The target is a DNA-binding transcriptional MerR regulator.

Target sequence: MRSSEPNGTLGIGALAERFGLAPHVLRYWESVGLLSPARDTAGRRVYGAGDVVRVAVVLRGKRAGLSLDAIRALATGGPADRRAVLRREAEELRARVAAARDSLALVECALRCDREDMTGCRHFRAVVGDTTTGSE

Starting binder: PSPRALARRVEDVFFDQGDEILQARAAAAGGADDDDGPNEEDERLIRFMNREKERMKRAILAQEQ

Co-folded model of the target and the binder:
């Protein structure tokens, strides 16, 4: 008759190695509220399948450039105002998308123009004019 | 941006830099840290980083009238 713990639990070293991280990183993430592992009878951290998902969420969120608050909300369920945090994150992301779209339009305009003086290109000036209101 | 937005950005910078610092320290130590026991130096570094982060956030927010 088995008396062992359920399968699928990991120690800090095994989890860190799975993701190519130093164990210090996992302890740091715990300190900033991204992980909350259980402890065994010896006081060692025990990570389950949910923790594996949380580490993946943190890494994916960092790659995507998300804020710590947003990553915490996604990974842990977050505080009572999680919805407000994610709504604010979406607004910030939308602003960055809009800015990048404008930059891309400027660059694409420049790529189509073979003039020595870009300020003389009607299309380029129209693109710049859309971002500046000349009525004042 | 608002002081609150700037304070949140400080938290993000410390989060990103903290990972890099801790990863670099592990590489310099030759990867000997596979034990889950307390590491007093790492714990002190983590506390220091979190304290400095909060100090900077407070300073930014205190400049708001």
């Amino acid at each position: 008759m088995r008396s062992s713990e359920p399968n699928g639990t990991l120690g800090i070293g095994a989890l860190a190695e799975r993701f190519g991280l130093a164990p210090h990183v996992l302890r740091y993430w715990e300190s900033v509220g991204l992980l909350s592992p259980a402890r065994d009878t010896a006081g060692r951290r025990v990570y389950g399948a949910g923790d594996v998902v949380r580490v993946a969420v943190v890494l994916r969120g960092k790659r995507a450039g998300l804020s710590l608050d947003a990553i915490r909300a996604l990974a842990t369920g977050g505080p009572a105002d999680r919805r407000a945090v994610l709504r604010r994150e979406a607004e910030e992301l939308r602003a960055r998308v809009a800015a990048a779209r404008d930059s891309l339009a400027l660059v694409e305009c420049a790529l189509r123009c073979d003039r020595e003086d870009m300020t003389g290109c009607r299309h380029f000036r129209a693109v710049v004019g859309d971002t500046t209101t000349g009525s004042e | 941006p608002s002081p609150r937005a700037l304070a949140r950005r400080v938290e993000d910078v410390f989060f990103d830099q903290g990972d890099e610092i801790l990863q670099a320290r592990a590489a310099a130590a030759g990867g000997a840290d596979d034990d889950d026991g307390p590491n007093e130096e790492d714990e002190r570094l983590i506390r220091f980083m979190n304290r400095e982060k909060e100090r900077m956030k407070r300073a930014i927010l205190a400049q708001e009238q």

Nothing here has been measured: the structures and every effect on binding are computed predictions.

The first step combines F14N, G37D and N50M, and the predicted change in binding is a decrease. In the starting binder, the F14 backbone hydrogen-bonds to target Y28, N50 hydrogen-bonds to target S31, and G37 in the loop grazes target R27. The variant cannot be placed reliably on the target, so we cannot tell which of these contacts suffers.

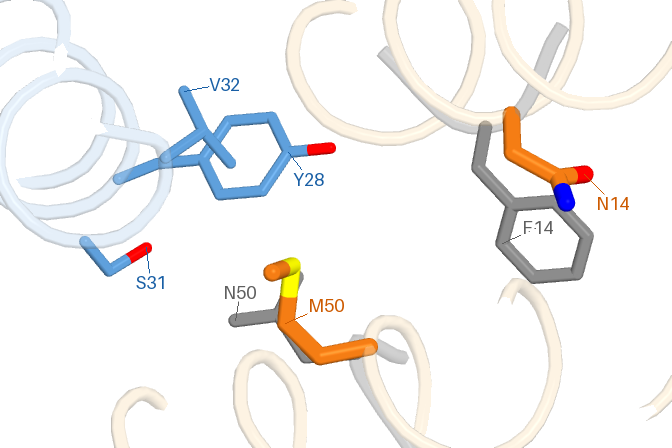
N50M and F14N, with old side chains in gray, new ones in orange, and target Y28, S31 and V32 in blue. Only one of the repeated predictions is pictured each time, with dashes for its possible hydrogen bonds; the text follows the consensus of the predictions, so the two can differ.

The E11Y, D19L and D36G variant is classed as reducing predicted affinity. It removes three carboxylates that form salt bridges: E11 with target R72, D19 with target K62, and D36 with target R45. No dependable pose emerges, but losing so much charge complementarity at once is a plausible cause.

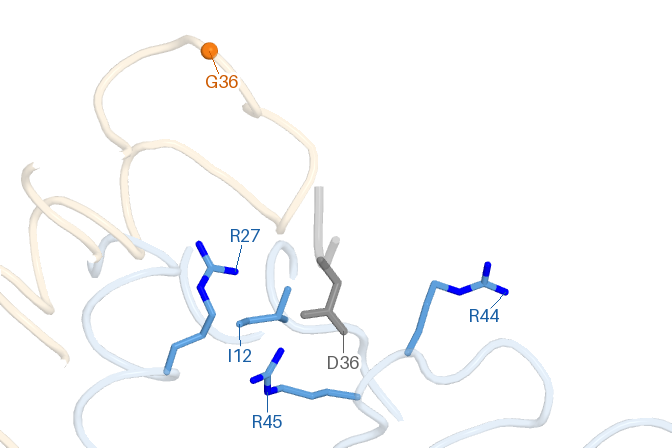
D36G laid onto the earlier design's pose, beside target I12, R27, R44 and R45.

With F14N and Q23A, modelled recognition of the target is poorer than in the starting design. Q23, on the binder's first helix, hydrogen-bonds to the backbone of target G20 and A22 and rests against L21. Alanine cannot make those bonds, but F14 loses its ring too, and the uncertain pose leaves the blame unassigned.

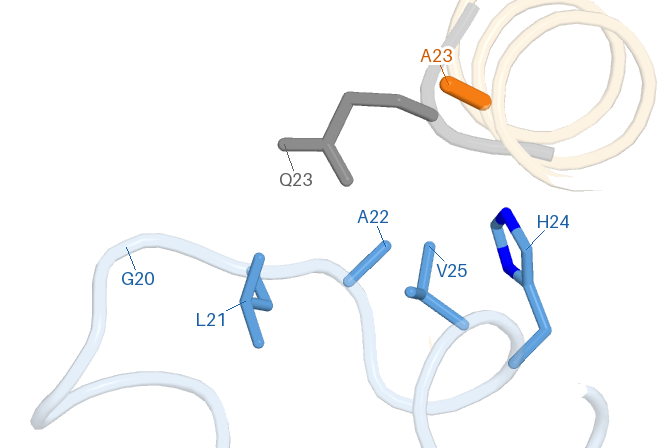
Q23A beside target G20, L21, A22, H24 and V25.

Binding after E11D, D12P and D42N is predicted to be weaker. Beforehand, E11 reaches target R72, D12 hydrogen-bonds to the backbone of target L68, and D42 hydrogen-bonds to target H24. Proline within the first helix is a natural suspect, since it lacks the amide hydrogen a helix relies on, though there is no trustworthy pose to confirm it.

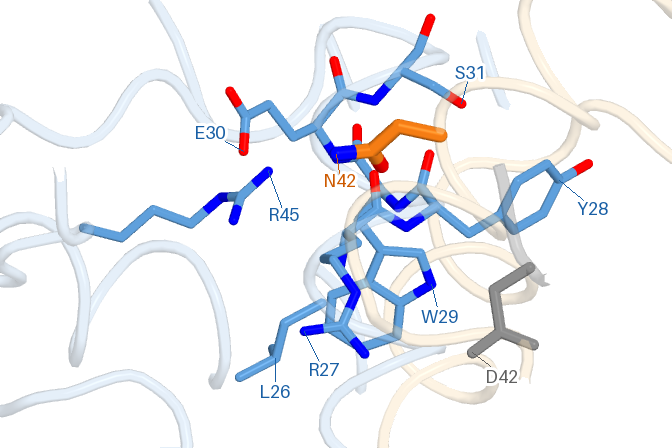
D42N laid onto the earlier design's pose, with target L26 through S31 and R45.

For Q23R with R51Q, the computed change in binding is about nil, and the starting design stays. R23 gives up the glutamine's bonds to target G20 and A22 and makes a backbone hydrogen bond with target H24, which may compensate. Binder position 51 has no persistent contact as either residue.

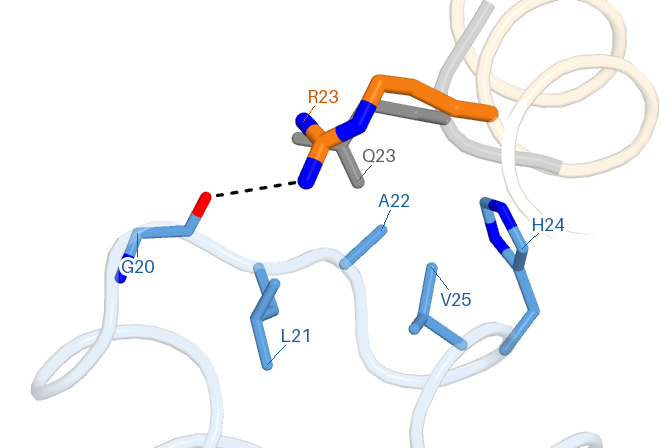
Q23R with target G20, L21, A22, H24 and V25.

The pair D42N and E43D comes out as strongly enhancing predicted affinity, and both are carried forward. They sit on the second helix, where E43 has no lasting hold on the target. The shorter D43 hydrogen-bonds to target H24 and forms a salt bridge with target R27, while N42 still leans on that histidine but loses its bond to it. Aspartate probably holds the charge at a better distance for these two partners, although neither replacement is tested alone.

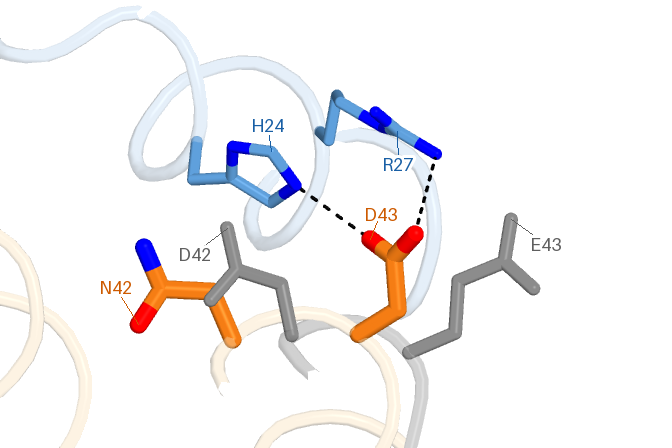
D42N and E43D next to target H24 and R27.

In the F15L variant, predicted recognition improves over the best design so far, and the leucine is kept. F15, on the first helix, lies against target V32, L34, K62 and L68, whereas L15 here retains only K62. Elsewhere, binder R8 gains a salt bridge with target E92, Q23 gains packing against target A22, and D19 loses its packing against target K62. The shrunken local contact does not explain the gain; perhaps a smaller side chain lets the helix settle better.

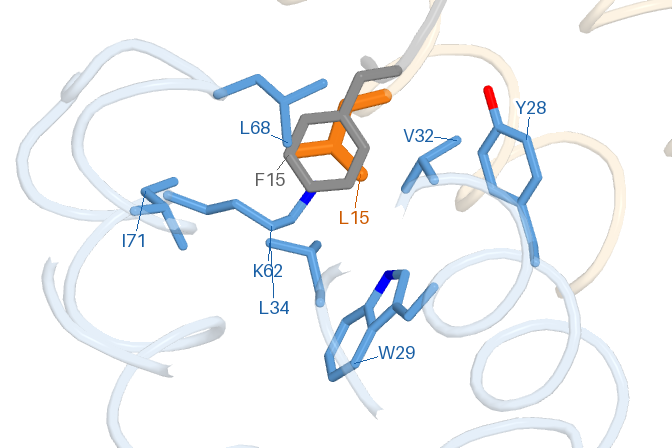
F15L among target V32, L34, K62, L68 and their neighbours.

After Q17F, Q23A and D43E, binding is expected to be much weaker, and no reliable pose is found. Q17 has no regular partner, but Q23A removes the amide that bonds to the target backbone, and D43E lengthens the side chain serving target H24 and R27. The result fits a preference for aspartate at 43 without isolating it.

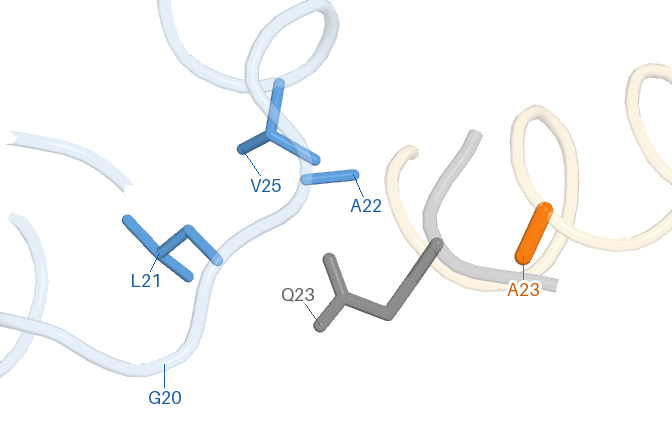
Q23A laid onto the earlier design's pose, near target G20, L21, A22 and V25.

A26L, D33Q and N39D together bring a large decrease in predicted binding. In the best design so far, A26 only brushes target A22, D33 makes no sustained contact, and N39 in the loop rests on target H24. Leucine might crowd a spot that suits alanine, but the variant's placement is uncertain and these light contacts do not account for so large a loss.

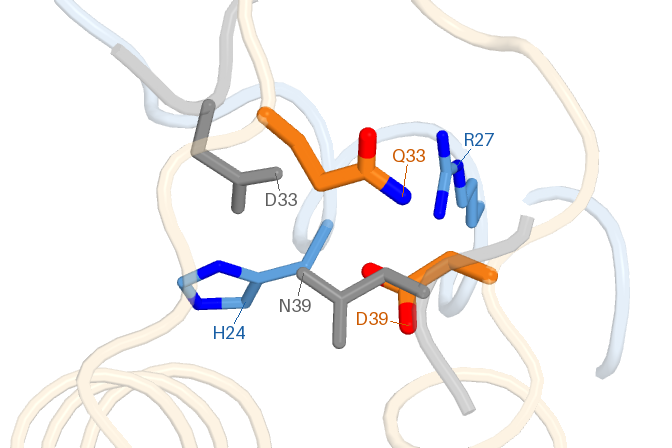
N39D and D33Q with target H24 and R27.

The E11F, D19W and M49W variant is classed as sharply reducing predicted affinity. E11 lies against target L68 and M49 against target Y28, while D19 fits by target V25 and W29, bonding to the tryptophan and pairing with K62. Three large aromatics may overfill these sites, besides removing the polar contacts of D19, though no convincing pose is available to show it.

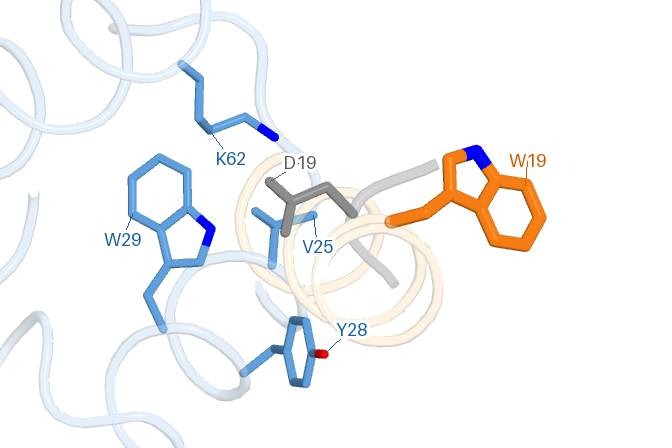
D19W laid onto the earlier design's pose, among target V25, Y28, W29 and K62.

With R8E and D34N, modelled recognition is poorer than in the best design so far. Binder R8 sits near the like charge of target R88 but pairs with target E92. E8 pairs with that arginine instead, only to face the negative charge of target D69, so the reversal seems to trade one repulsion for another. Binder position 34 remains marginal, but nearby D36 loses its packing against target R45, which may also count.

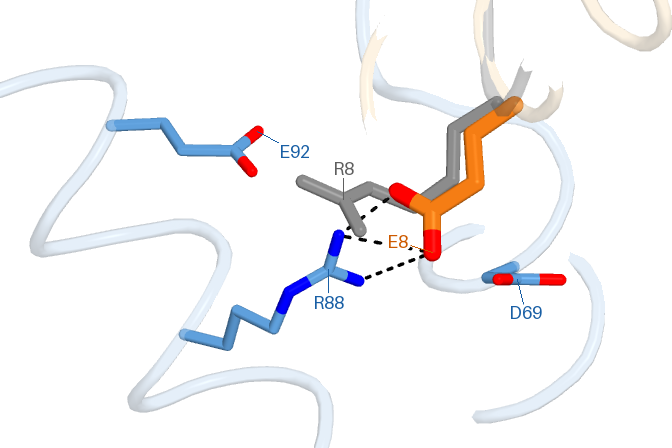
R8E with target D69, R88 and E92.

Binding after Q23E alone is predicted to be much weaker. The glutamate touches target V25 but loses the backbone bonds to G20 and A22 and the packing on L21 and A22. Binder R8 also loses target E92, while L15 gains target L68. Unlike an amide, a carboxylate cannot donate a hydrogen bond to a backbone carbonyl. Since the Q23R variant lost the same bonds at little cost, the negative charge is probably part of the penalty.

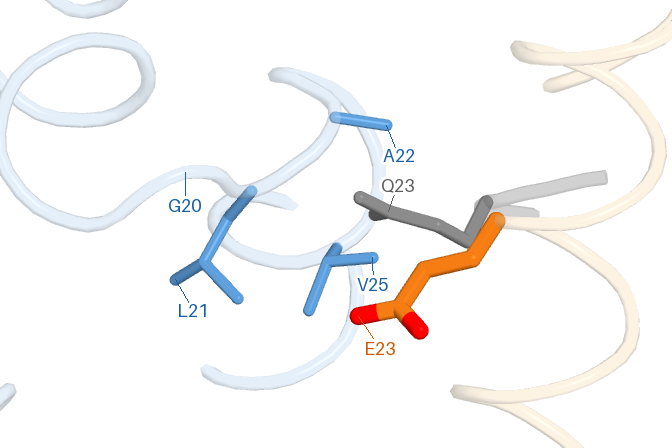
Q23E beside target G20, L21, A22 and V25.

For D19T, N39D and K53M, the computed change in binding is an increase, and all three are carried forward. T19 keeps the contact with target V25 and the hydrogen bond to W29, giving up the salt bridge with K62. D39 rests on target H24 as the asparagine did, M53 loses the lysine's faint touch on target V32, and Q23 no longer packs against target A22. Threonine's methyl and hydroxyl plausibly suit a partly nonpolar site, but the credit belongs to the three together.

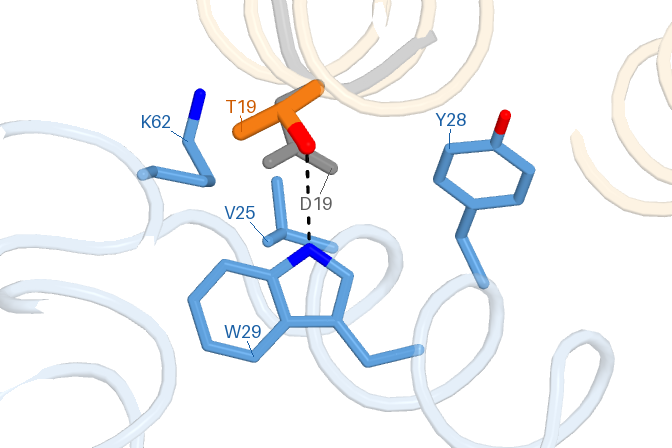
D19T among target V25, Y28, W29 and K62.

R8K with N50Q is predicted to be strongly affinity-reducing. K8 pairs with target D69 in place of E92, and Q50 bonds to the backbone of target S31, altering the bond N50 made with that residue. Binder L15 also picks up target L68. Both replacements are chemically conservative, so the loss suggests that reach and geometry matter at one or both positions.

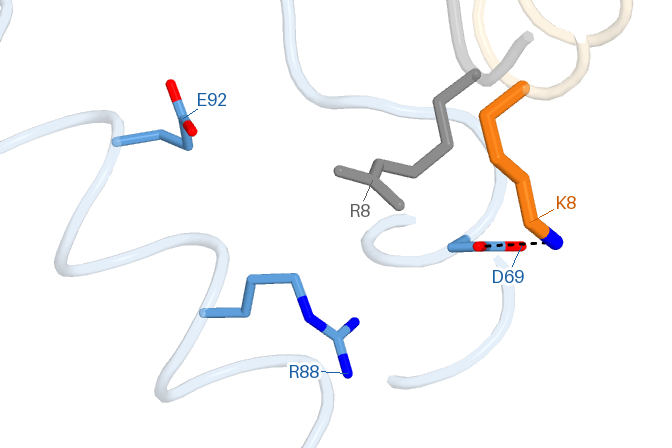
R8K with target D69, R88 and E92.

In the G18Y variant, predicted recognition is far poorer than in the best design so far. G18, on the first helix, just skims target Y28. The tyrosine packs against that ring, but binder L15 loses its contact with target L34. I infer that glycine lets the helix approach closely and that a bulky side chain props it away.

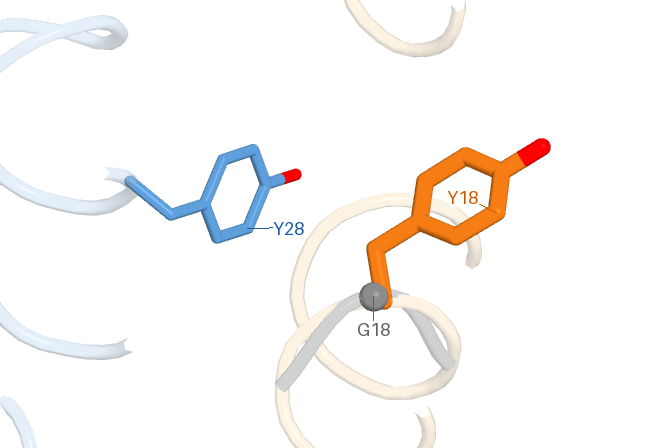
G18Y next to target Y28.

Binding after D36L, N42A and N50S is expected to be much weaker. D36 anchors the binder's loop, lying against target I12, R44 and R45 and forming salt bridges with R27 and R45. Leucine keeps none of this, and the backbone bond between binder G37 and target R27 goes too. A42 still touches target H24 and S50 still bonds to target S31, so losing the acid among the arginines is the likeliest cause.

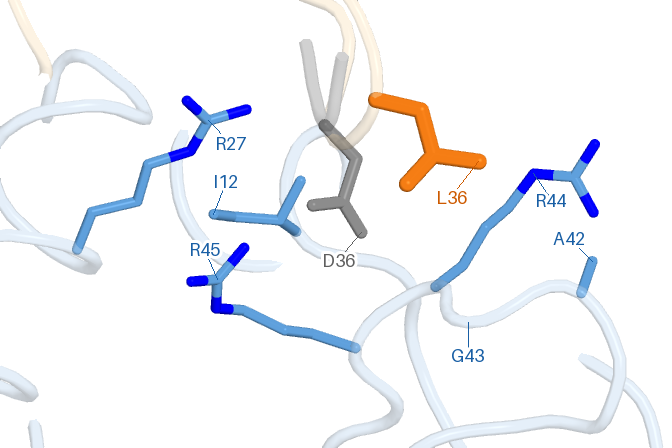
D36L with target I12, R27 and A42 through R45.

The step pairing R9Y with G18S gives a decrease in predicted binding. Binder position 9 has no stable contact before or after. S18 presses on target Y28, while binder M49 loses that same ring and L15 loses target L34. This echoes G18Y and hints that even a small side chain is unwelcome, although R9Y may contribute.

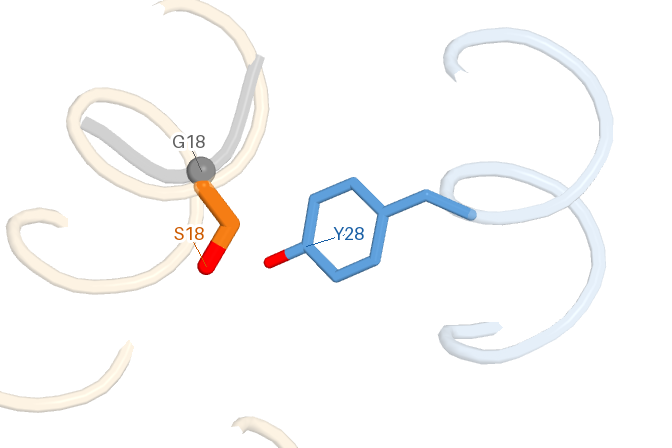
G18S next to target Y28.

The G18F, Q23H and N50I variant is classed as greatly reducing predicted affinity. It puts a ring where glycine skims target Y28, replaces the amide bonded to target G20 and A22, and removes the polar group that bonds to target S31. Any of these could hurt, and without a credible pose they cannot be separated.

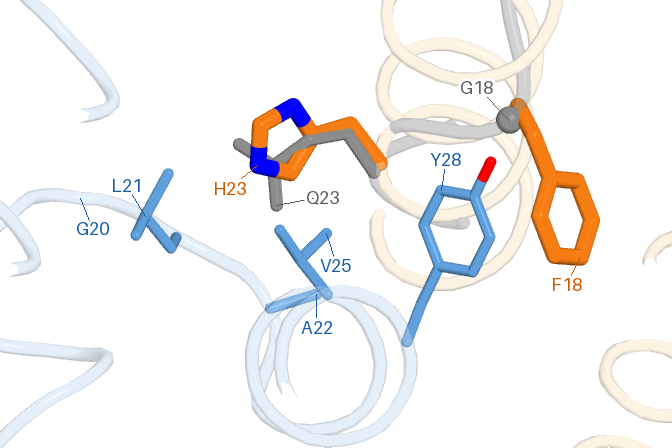
Q23H and G18F with target G20, L21, A22, V25 and Y28.

With T19I alone, modelled recognition is far poorer than in the best design so far. Isoleucine packs against target V25 and W29 but cannot hydrogen-bond to the tryptophan. Contacts shift along the helix as well: binder D12 loses its packing on target S67, L15 loses target L34, and R8 leaves target R88 for S67, E89 and R96. Both side chains are beta-branched, which points to the lost hydroxyl, perhaps along with the added bulk.

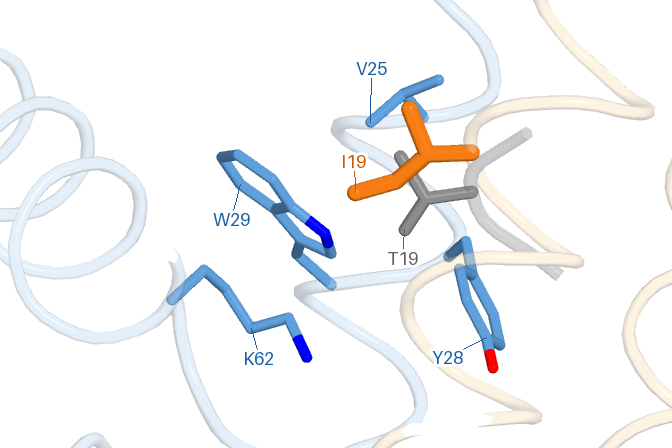
T19I among target V25, Y28, W29 and K62.

The best design overall carries F15L, D19T, N39D, D42N, E43D and K53M. It is predicted to bind far better than the start, with a confidently modelled interface.

Final binder: PSPRALARRVEDVFLDQGTEILQARAAAAGGADDDDGPDEENDRLIRFMNREMERMKRAILAQEQ

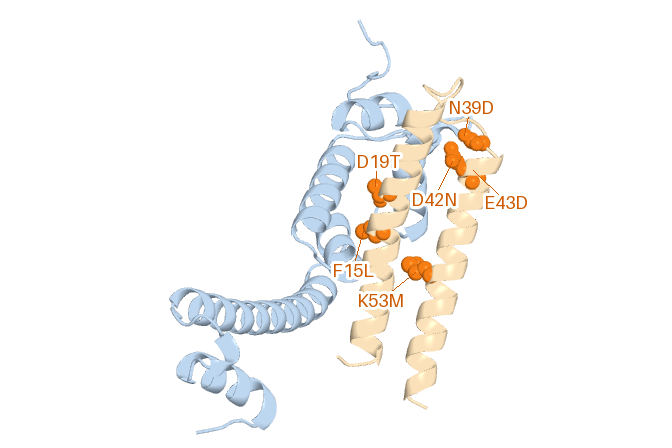
The whole final complex, with the target pale blue, the binder pale orange, and side chains that differ from the start as orange spheres.

Along the binder's first helix, the predictions favor a close fit with modest side chains. Leucine is preferred to phenylalanine at 15, against target L34 and K62, and glycine suits 18, opposite target Y28. Position 19 wants a small hydrogen-bonding residue such as threonine for target W29, and glutamine at 23 serves the backbone of target G20 and A22. Binder R8 pairs with target E92, and D12 bonds to the backbone of target L68. D16, paired with target K62, and L22, against target H24, V25 and Y28, also support this face but are never varied.

In the loop and second helix, the predictions favor short acids facing the target's basic groups: D36 for target R27 and R45, and D43, accompanied by N42, for target H24 and R27. Beyond these, the hydrophobic I46 and M49 cover target Y28, and N50 supplies a polar partner for target S31.

The clearest things to avoid, each shown by a single replacement, are bulk at 18, a purely hydrophobic side chain at 19 and a negative charge at 23. The combined replacements also argue, less directly, against removing the acid at 36, lengthening it at 43 or exchanging the arginine at 8. In these models, extra packing is a poor trade when it costs a well-placed hydrogen bond or unsettles the neighbouring contacts.